Designing an antibody Fv against a ParE-like toxin

The target is a ParE-like toxin from a Cupriavidus toxin/antitoxin system.

Target sequence: MKLLWTPQALKQRIAIRSFIAQHDPIAAVRMERRLNEAAARLLHFPELGTASRCTGAREYVAHEHYRLIYEFNEGVIWIIGIAHTSRRSL

Starting design: VH: QVQLQQPGAELVKPGASVKLSCKASGYTFTSYPMNWVKQRPGQGLEWIGNIIPGSGETHYNEKFKNKATLTVDTSSSTAYMQLSSLTSDDSAVYYCANLRSSSAYWGQGTLVTVSA VL: DIVMTQAAPSVPVTPGESVSISCRSSKSLVDLNGNILLYWFLQRPGQSPQLLIYRGSNRGSGVPDRFSGSGSGTAFTLRISRVEAEDVGVYYCLQVLSFPGTFGAGTKLELK

A model of the two together, with the target as the first chain:
């Protein structure tokens, strides 16, 4: 099992960190820790996230405001995005 | 039909090392971590650590990080645990286990007996 | 480390009756997705552990429906209805929310 981040997911991760750090550097560090903990849990339990009926991608809530979007195939987890949990509606 | 095959017993002398094997079949070996669990005679279960076969990444219970070394041979679908500097406290049954979000599979266990 | 407590070391039961086995954790075992990261295993005499319940309440493959898991947060129960002779053994809970994974001390089910 390997867990890898796509370039797009890495850009999103950096953007989220930078956005939070502008106003609350401690919260930015806490967010990074939460994302790392969620990724580590998926590394051990790759099927724990909820599968999308449309795409086959899976989602795992990593933080109150963010979920990891990932695929798990042939022993590889690709984190393909980070989505905001309530950006469109509650 | 997931199967985890372990040798039944090992007799070893104090101070020596032993390398326990766990041969996996019936699933893609590189897709799931392999866990190791200790059970002393008449005692409960204790998690030792795990290894992620695709990357070789290991995670240890702090209690065992200076005792156990986890490795894999992906070409033979076999996980290994080496126990070093054996003492009578290491006499136990050692299980390998495949723990998943919706299933779990255990080997038969290897009885390690440390005796002079 | 998350401490797992099974307060009863043994439970005597008459065949055909129902029994409940308790497990408590020192921290909530529920992740932000609502998953309960708790297993129940049975270890029969002389055998390796076998899965009964995953994620707090889901029966493993081939596990009879007389076994059921319940609870959330920090308190969990395994219920066995109409106990049979083959149910004799030690029942363990395991949390996998955080490392190191930790087992309860076990509850031995004994027939009277």
């Amino acid at each position: 099992m390997k867990l890898l981040w796509t370039p797009q997911a890495l850009k999103q991760r950096i953007a989220i960190r930078s956005f939070i750090a502008q106003h609350d550097p401690i919260a930015a560090v806490r967010m990074e820790r939460r994302l790392n903990e969620a990724a580590a849990r998926l590394l051990h339990f790759p099927e724990l996230g909820t599968a999308s009926r449309c795409t086959g991608a899976r989602e795992y809530v990593a933080h109150e405001h963010y979920r990891l979007i990932y695929e798990f195939n042939e022993g590889v987890i690709w984190i393909i995005g980070i989505a905001h949990t309530s950006r469109r509606s509650l | 039909q997931v199967q985890l095959q372990q040798p039944g017993a090992e007799l070893v002398k104090p101070g020596a090392s032993v390398k326990l094997s766990c041969k996996a079949s019936g699933y893609t070996f590189t897709s799931y971590p392999m866990n190791w669990v200790k059970q002393r005679p008449g005692q409960g279960l204790e998690w030792i650590g795990n290894i992620i076969p695709g990357s070789g990444e290991t995670h240890y219970n702090e209690k065992f990080k200076n005792k156990a070394t986890l490795t894999v041979d992906t070409s033979s679908s076999t996980a290994y645990m080496q126990l070093s500097s054996l003492t009578s406290d290491d006499s136990a049954v050692y299980y390998c286990a495949n723990l998943r979000s919706s299933s779990a599979y255990w080997g038969q266990g290897t009885l390690v007996t440390v005796s002079a | 480390d998350i401490v797992m407590t099974q307060a009863a070391p043994s439970v005597p039961v008459t065949p055909g009756e129902s029994v409940s086995i308790s497990c408590r954790s020192s921290k909530s075992l529920v992740d932000l997705n609502g998953n309960i990261l708790l297993y129940w295993f049975l270890q029969r005499p002389g055998q390796s552990p076998q899965l009964l319940i995953y994620r707090g309440s889901n029966r493993g493959s081939g596990v009879p429906d007389r076994f059921s898991g319940s609870g959330s947060g920090t308190a969990f129960t395994l219920r066995i209805s109409r106990v049979e002779a083959e149910d004799v053994g030690v029942y363990y809970c395991l949390q996998v929310l955080s490392f190191p994974g930790t087992f309860g001390a076990g509850t031995k089910l004994e027939l009277k």

Every structure and outcome described here is a computational prediction of the interface, and none is a laboratory measurement.

The first mutant carries H:T30->M in CDR-H1 (H: and L: mark the binder's heavy and light chains, target residues have no prefix, and each chain is numbered sequentially). The backbone of H:T30 hydrogen bonds to that of target M1. Predicted binding is improved, and this mutant becomes the incumbent, the best design so far and the basis for the next mutant. Methionine keeps the bond, and H:P53 gains its own backbone hydrogen bond with M1. The benefit may therefore be indirect, arising from how the neighboring loops settle around the target's N-terminus.

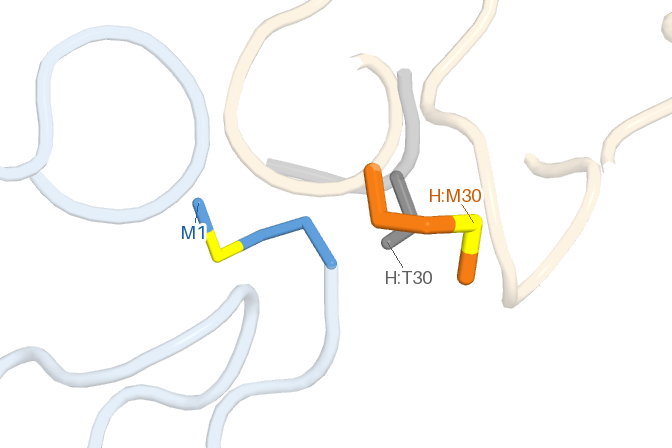
H:T30->M beside target M1, with the old side chain in gray, the new one in orange and the target in blue. Throughout, dashed lines are the polar contacts of just the one model drawn; some don't hold up in repeat predictions, and the text doesn't count them.

H:P33->L replaces a CDR-H1 proline that rests against target H44. Predicted binding is greatly reduced, and the proline stays. The mutant cannot be placed reliably on the target, so its contacts are unknown. Leucine may be too long for the space occupied by the compact ring.

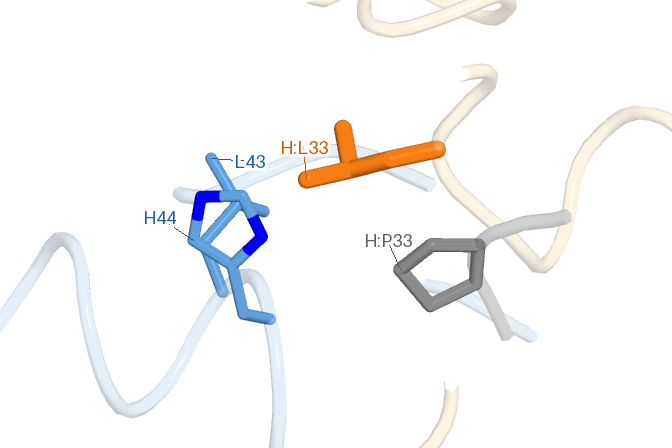
H:P33->L with target L43 and H44.

The next mutant combines H:S55->N in CDR-H2 with L:V96->I in CDR-L3. The serine only grazes target M1, while the valine lies against F45. The pair ranks lower and is discarded. Asparagine brushes M1 and L43, isoleucine still meets F45, and the bond between H:P53 and M1 disappears. That loss could explain the decline, but neither substitution can be singled out.

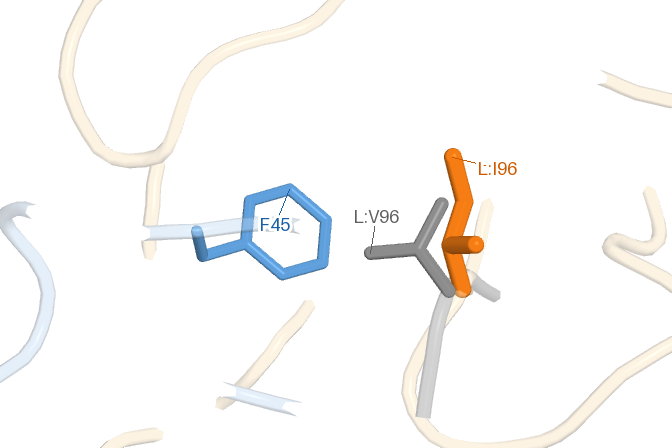
L:V96->I beside target F45.

H:S31->Y changes a CDR-H1 serine that contacts target F72 and hydrogen bonds to the backbone of G75. The modelled interface deteriorates sharply, and the incumbent stands. Tyrosine lies against E74 and G75 without making the hydrogen bond, and neighboring H:Y32 loses its contacts with P46 and E47, including a hydrogen bond to the latter. The large ring probably displaces the loop from a spot that suits a small hydroxyl side chain.

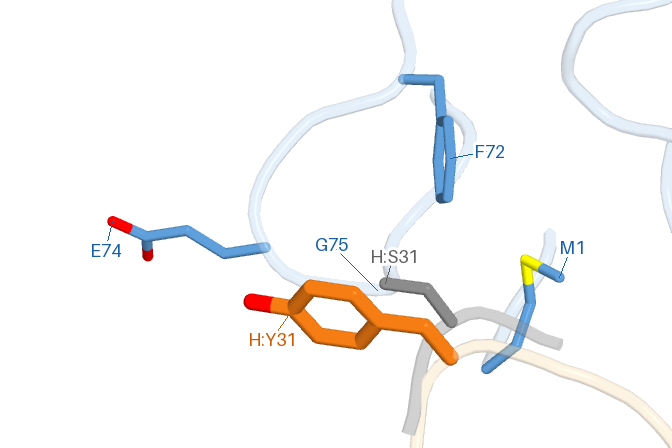
H:S31->Y among target M1, F72, E74 and G75.

Another mutant pairs H:S31->L, at the same serine beside F72 and G75, with L:D31->E in CDR-L1, where the aspartate hydrogen bonds to target Y60. Predicted affinity decreases steeply, and neither substitution is kept. No dependable binding geometry emerges. Leucine adds bulk and lacks a hydroxyl, while glutamate holds its carboxylate farther out, so either could upset a hydrogen bond.

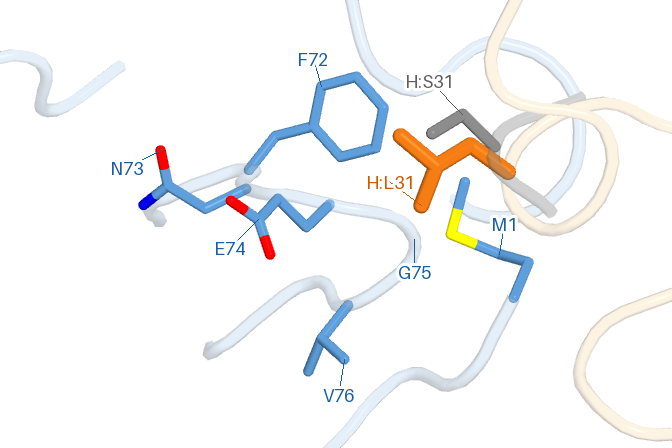
H:S31->L, laid onto the incumbent's pose, with target M1 and F72 through V76.

H:P33->Y puts an aromatic ring in place of the proline that meets target H44. It is predicted to be strongly deleterious and is dropped. The arrangement of the complex is too uncertain to interpret. Although tyrosine can stack with histidine, this result and the leucine result together suggest that there is little spare room here.

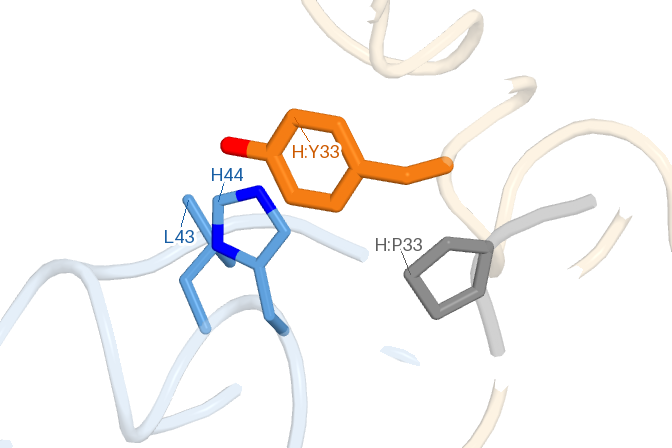
H:P33->Y with target L43 and H44.

In CDR-H2, H:G54->S adds a side chain to a glycine that makes only glancing contact with target M1. Predicted binding is reduced, so glycine remains. Serine touches M1 and hydrogen bonds to the backbones of M1 and K2, but the H:P53 bond to M1 is again lost. Glycine may permit a loop shape that serine disfavors, in which case the new bonds come at the cost of a better arrangement.

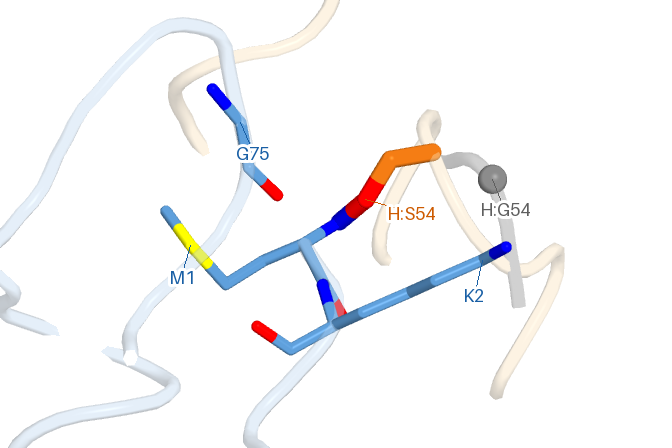
H:G54->S near target M1, K2 and G75.

L:G101->Y alters a CDR-L3 glycine that has no consistent contact with the target. The modelled interface improves, and this mutant becomes the incumbent. The tyrosine packs against target F45, which L:V96 also touches. It probably fills vacant space and buries more of the hydrophobic phenylalanine ring.

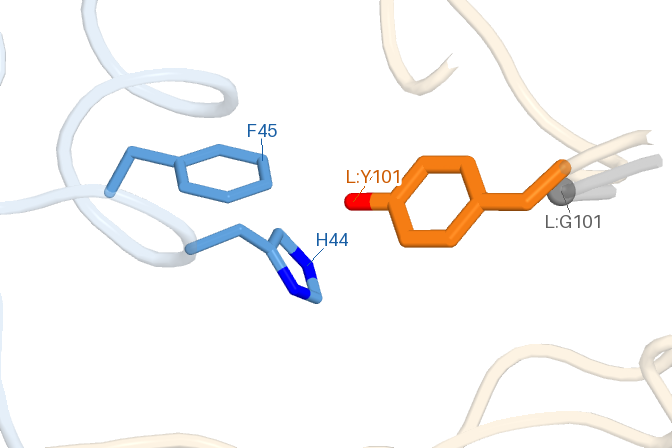
L:G101->Y with target H44 and F45.

H:L99->F in CDR-H3 is then combined with L:Y101->D. The leucine lightly brushes target H44 and F45, and the tyrosine supplies the contact with F45 just described. This mutant ranks far lower and is set aside. Its placement on the target is unreliable. Aspartate would put a charge beside a hydrophobic ring, and phenylalanine might crowd the loops, but their effects cannot be separated.

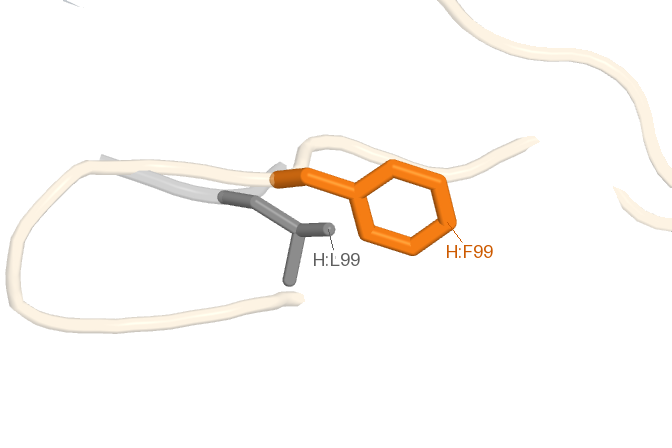
H:L99->F, with no target residue close enough to be drawn.

Two light chain substitutions come together in L:N33->D and L:L97->F. In CDR-L1, the asparagine contacts target Y60 and V61 and hydrogen bonds to the V61 backbone. In CDR-L3, the leucine hydrogen bonds through its own backbone to R41. Predicted affinity increases, and both substitutions pass into the incumbent. Aspartate preserves the asparagine's contacts, while phenylalanine keeps the backbone bond and adds packing against R41. Contacts of H:I52 with L43 and of L:L32 with V61 are lost. An aromatic ring beside arginine is often favorable and could account for the gain, although neither substitution is tested alone.

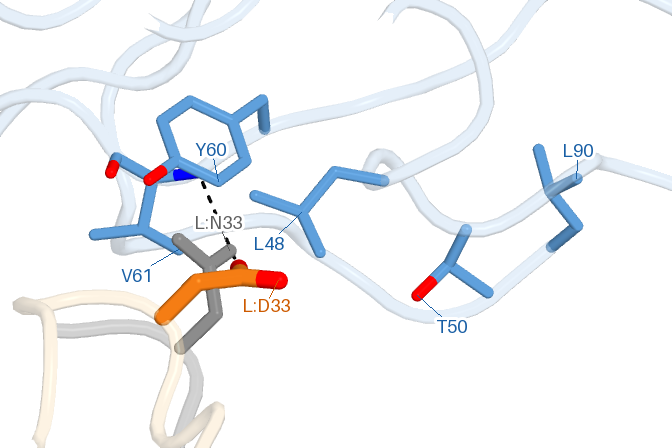
L:N33->D among target L48, T50, Y60, V61 and L90.

H:S101->K lengthens a CDR-H3 residue that sits against target L48. The substitution is predicted to be deleterious, and serine is retained. Lysine contacts E47 and L48 and hydrogen bonds to the E47 backbone, but it also brings its positive charge near target R58, and L:Y101 loses contact with F45. Repulsion and lost aromatic packing plausibly outweigh the additions.

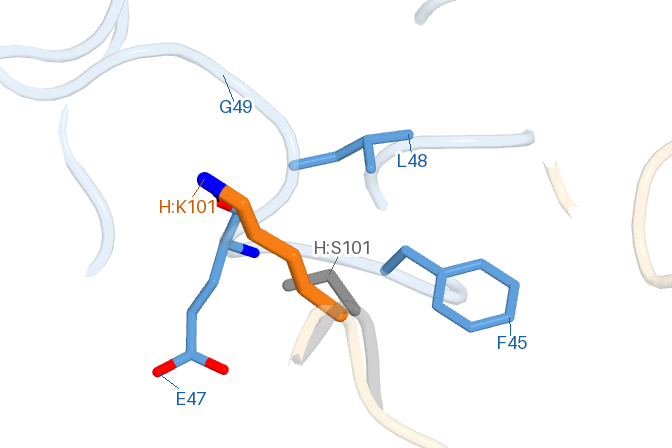
H:S101->K with target F45, E47, L48 and G49.

L:R55->S shortens a CDR-L2 arginine that scarcely reaches target L48. The mutant ranks lower, leaving the incumbent in place. Serine makes no persistent contact with the target, but so small a change in contacts does not explain the result. The arginine may support nearby loops or contribute through its charge.

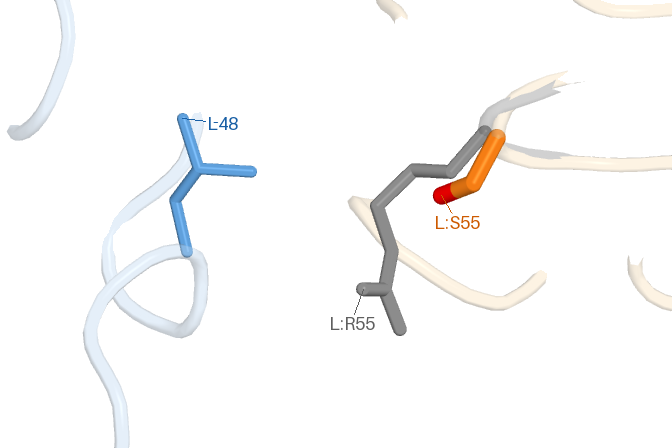
L:R55->S near target L48.

H:P33->V exchanges the proline against target H44 for a short, branched residue. Predicted binding is essentially unchanged, and the incumbent keeps proline. Valine still touches H44, although H:Y32 loses contact with P46 and H:N50 no longer hydrogen bonds to H44. Set beside leucine and tyrosine, valine suggests that compactness matters more here than the proline ring itself.

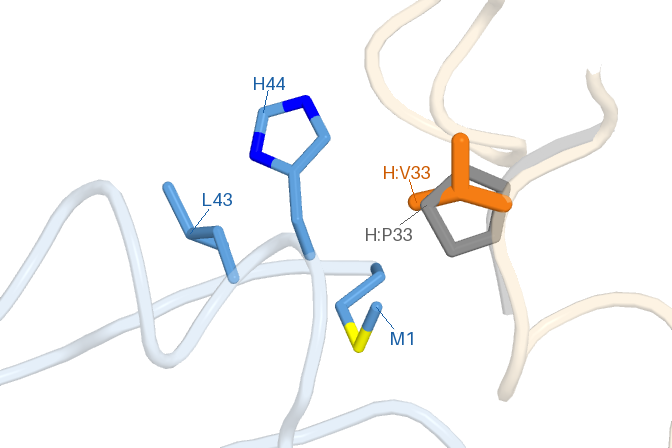
H:P33->V with target M1, L43 and H44.

H:N50->F replaces the CDR-H2 asparagine that hydrogen bonds to target H44. Predicted affinity decreases greatly, and the substitution is rejected. Phenylalanine lies against H44 with no hydrogen bond, H:I52 shifts from H44 to L43, and H:Y32 leaves P46. Because the valine mutant loses the same hydrogen bond at little cost, crowding around H44 is a likelier cause than the missing bond alone.

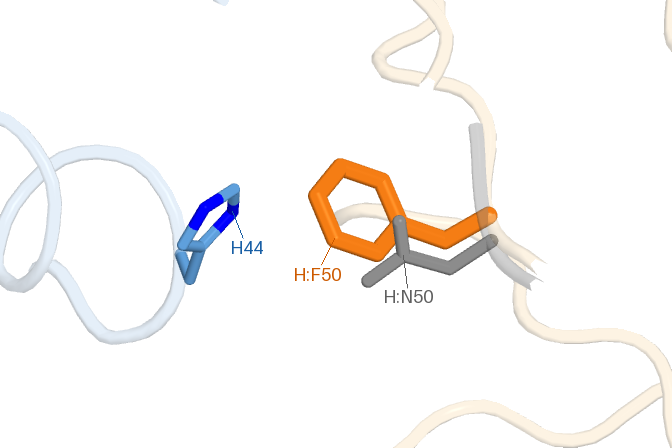
H:N50->F beside target H44.

H:M30->L revisits the CDR-H1 position whose backbone pairs with that of target M1. It is predicted to be neutral, and methionine stays. Leucine makes the same backbone hydrogen bond, which suggests that nothing unique to methionine is required.

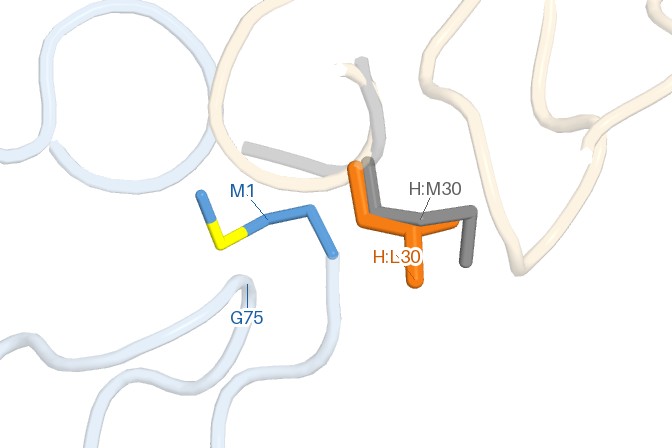
H:M30->L with target M1 and G75.

The best design overall carries H:T30->M, L:N33->D, L:L97->F and L:G101->Y. It ranks far higher than the starting design, and its interface is predicted with confidence.

Final design: VH: QVQLQQPGAELVKPGASVKLSCKASGYTFMSYPMNWVKQRPGQGLEWIGNIIPGSGETHYNEKFKNKATLTVDTSSSTAYMQLSSLTSDDSAVYYCANLRSSSAYWGQGTLVTVSA VL: DIVMTQAAPSVPVTPGESVSISCRSSKSLVDLDGNILLYWFLQRPGQSPQLLIYRGSNRGSGVPDRFSGSGSGTAFTLRISRVEAEDVGVYYCLQVFSFPYTFGAGTKLELK

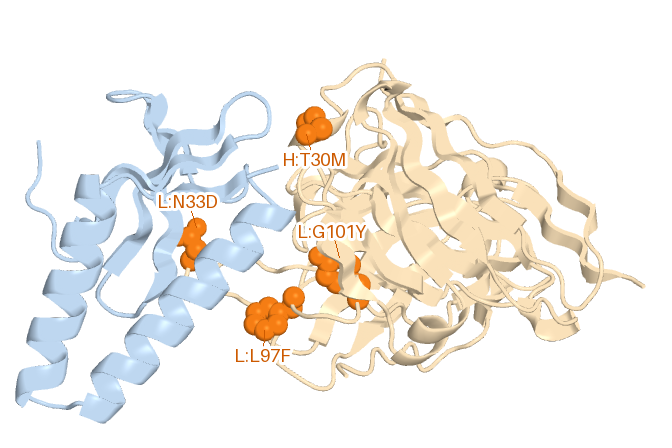
The whole final complex, with the target in pale blue, the binder in pale orange and the side chains that differ from the start as orange spheres.

The predictions favor a binder that encloses target H44 and F45 without crowding them. Around H44, they prefer proline or valine at H:33 and asparagine at H:50, with H:I52 and L:F99 providing further packing. F45 is best served by L:V96 together with a tyrosine at L:101. Toward the target's N-terminus, they favor methionine or leucine at H:30 and glycine at H:54, with the backbone bond from H:P53 to M1 intact. A small serine at H:31 bonds to G75 and leaves H:Y32 against P46 and E47.

On the light chain, the favored design keeps L:D31 bonded to Y60 and retains L:R55. It also places aspartate at L:33 beside Y60 and V61 and phenylalanine at L:97 against R41, two choices supported only as a pair. The predictions argue against bulky residues at H:31, H:33 and H:50, and against lysine at H:101 near target R58. They favor added contacts that leave the hold on M1, H44 and F45 in place.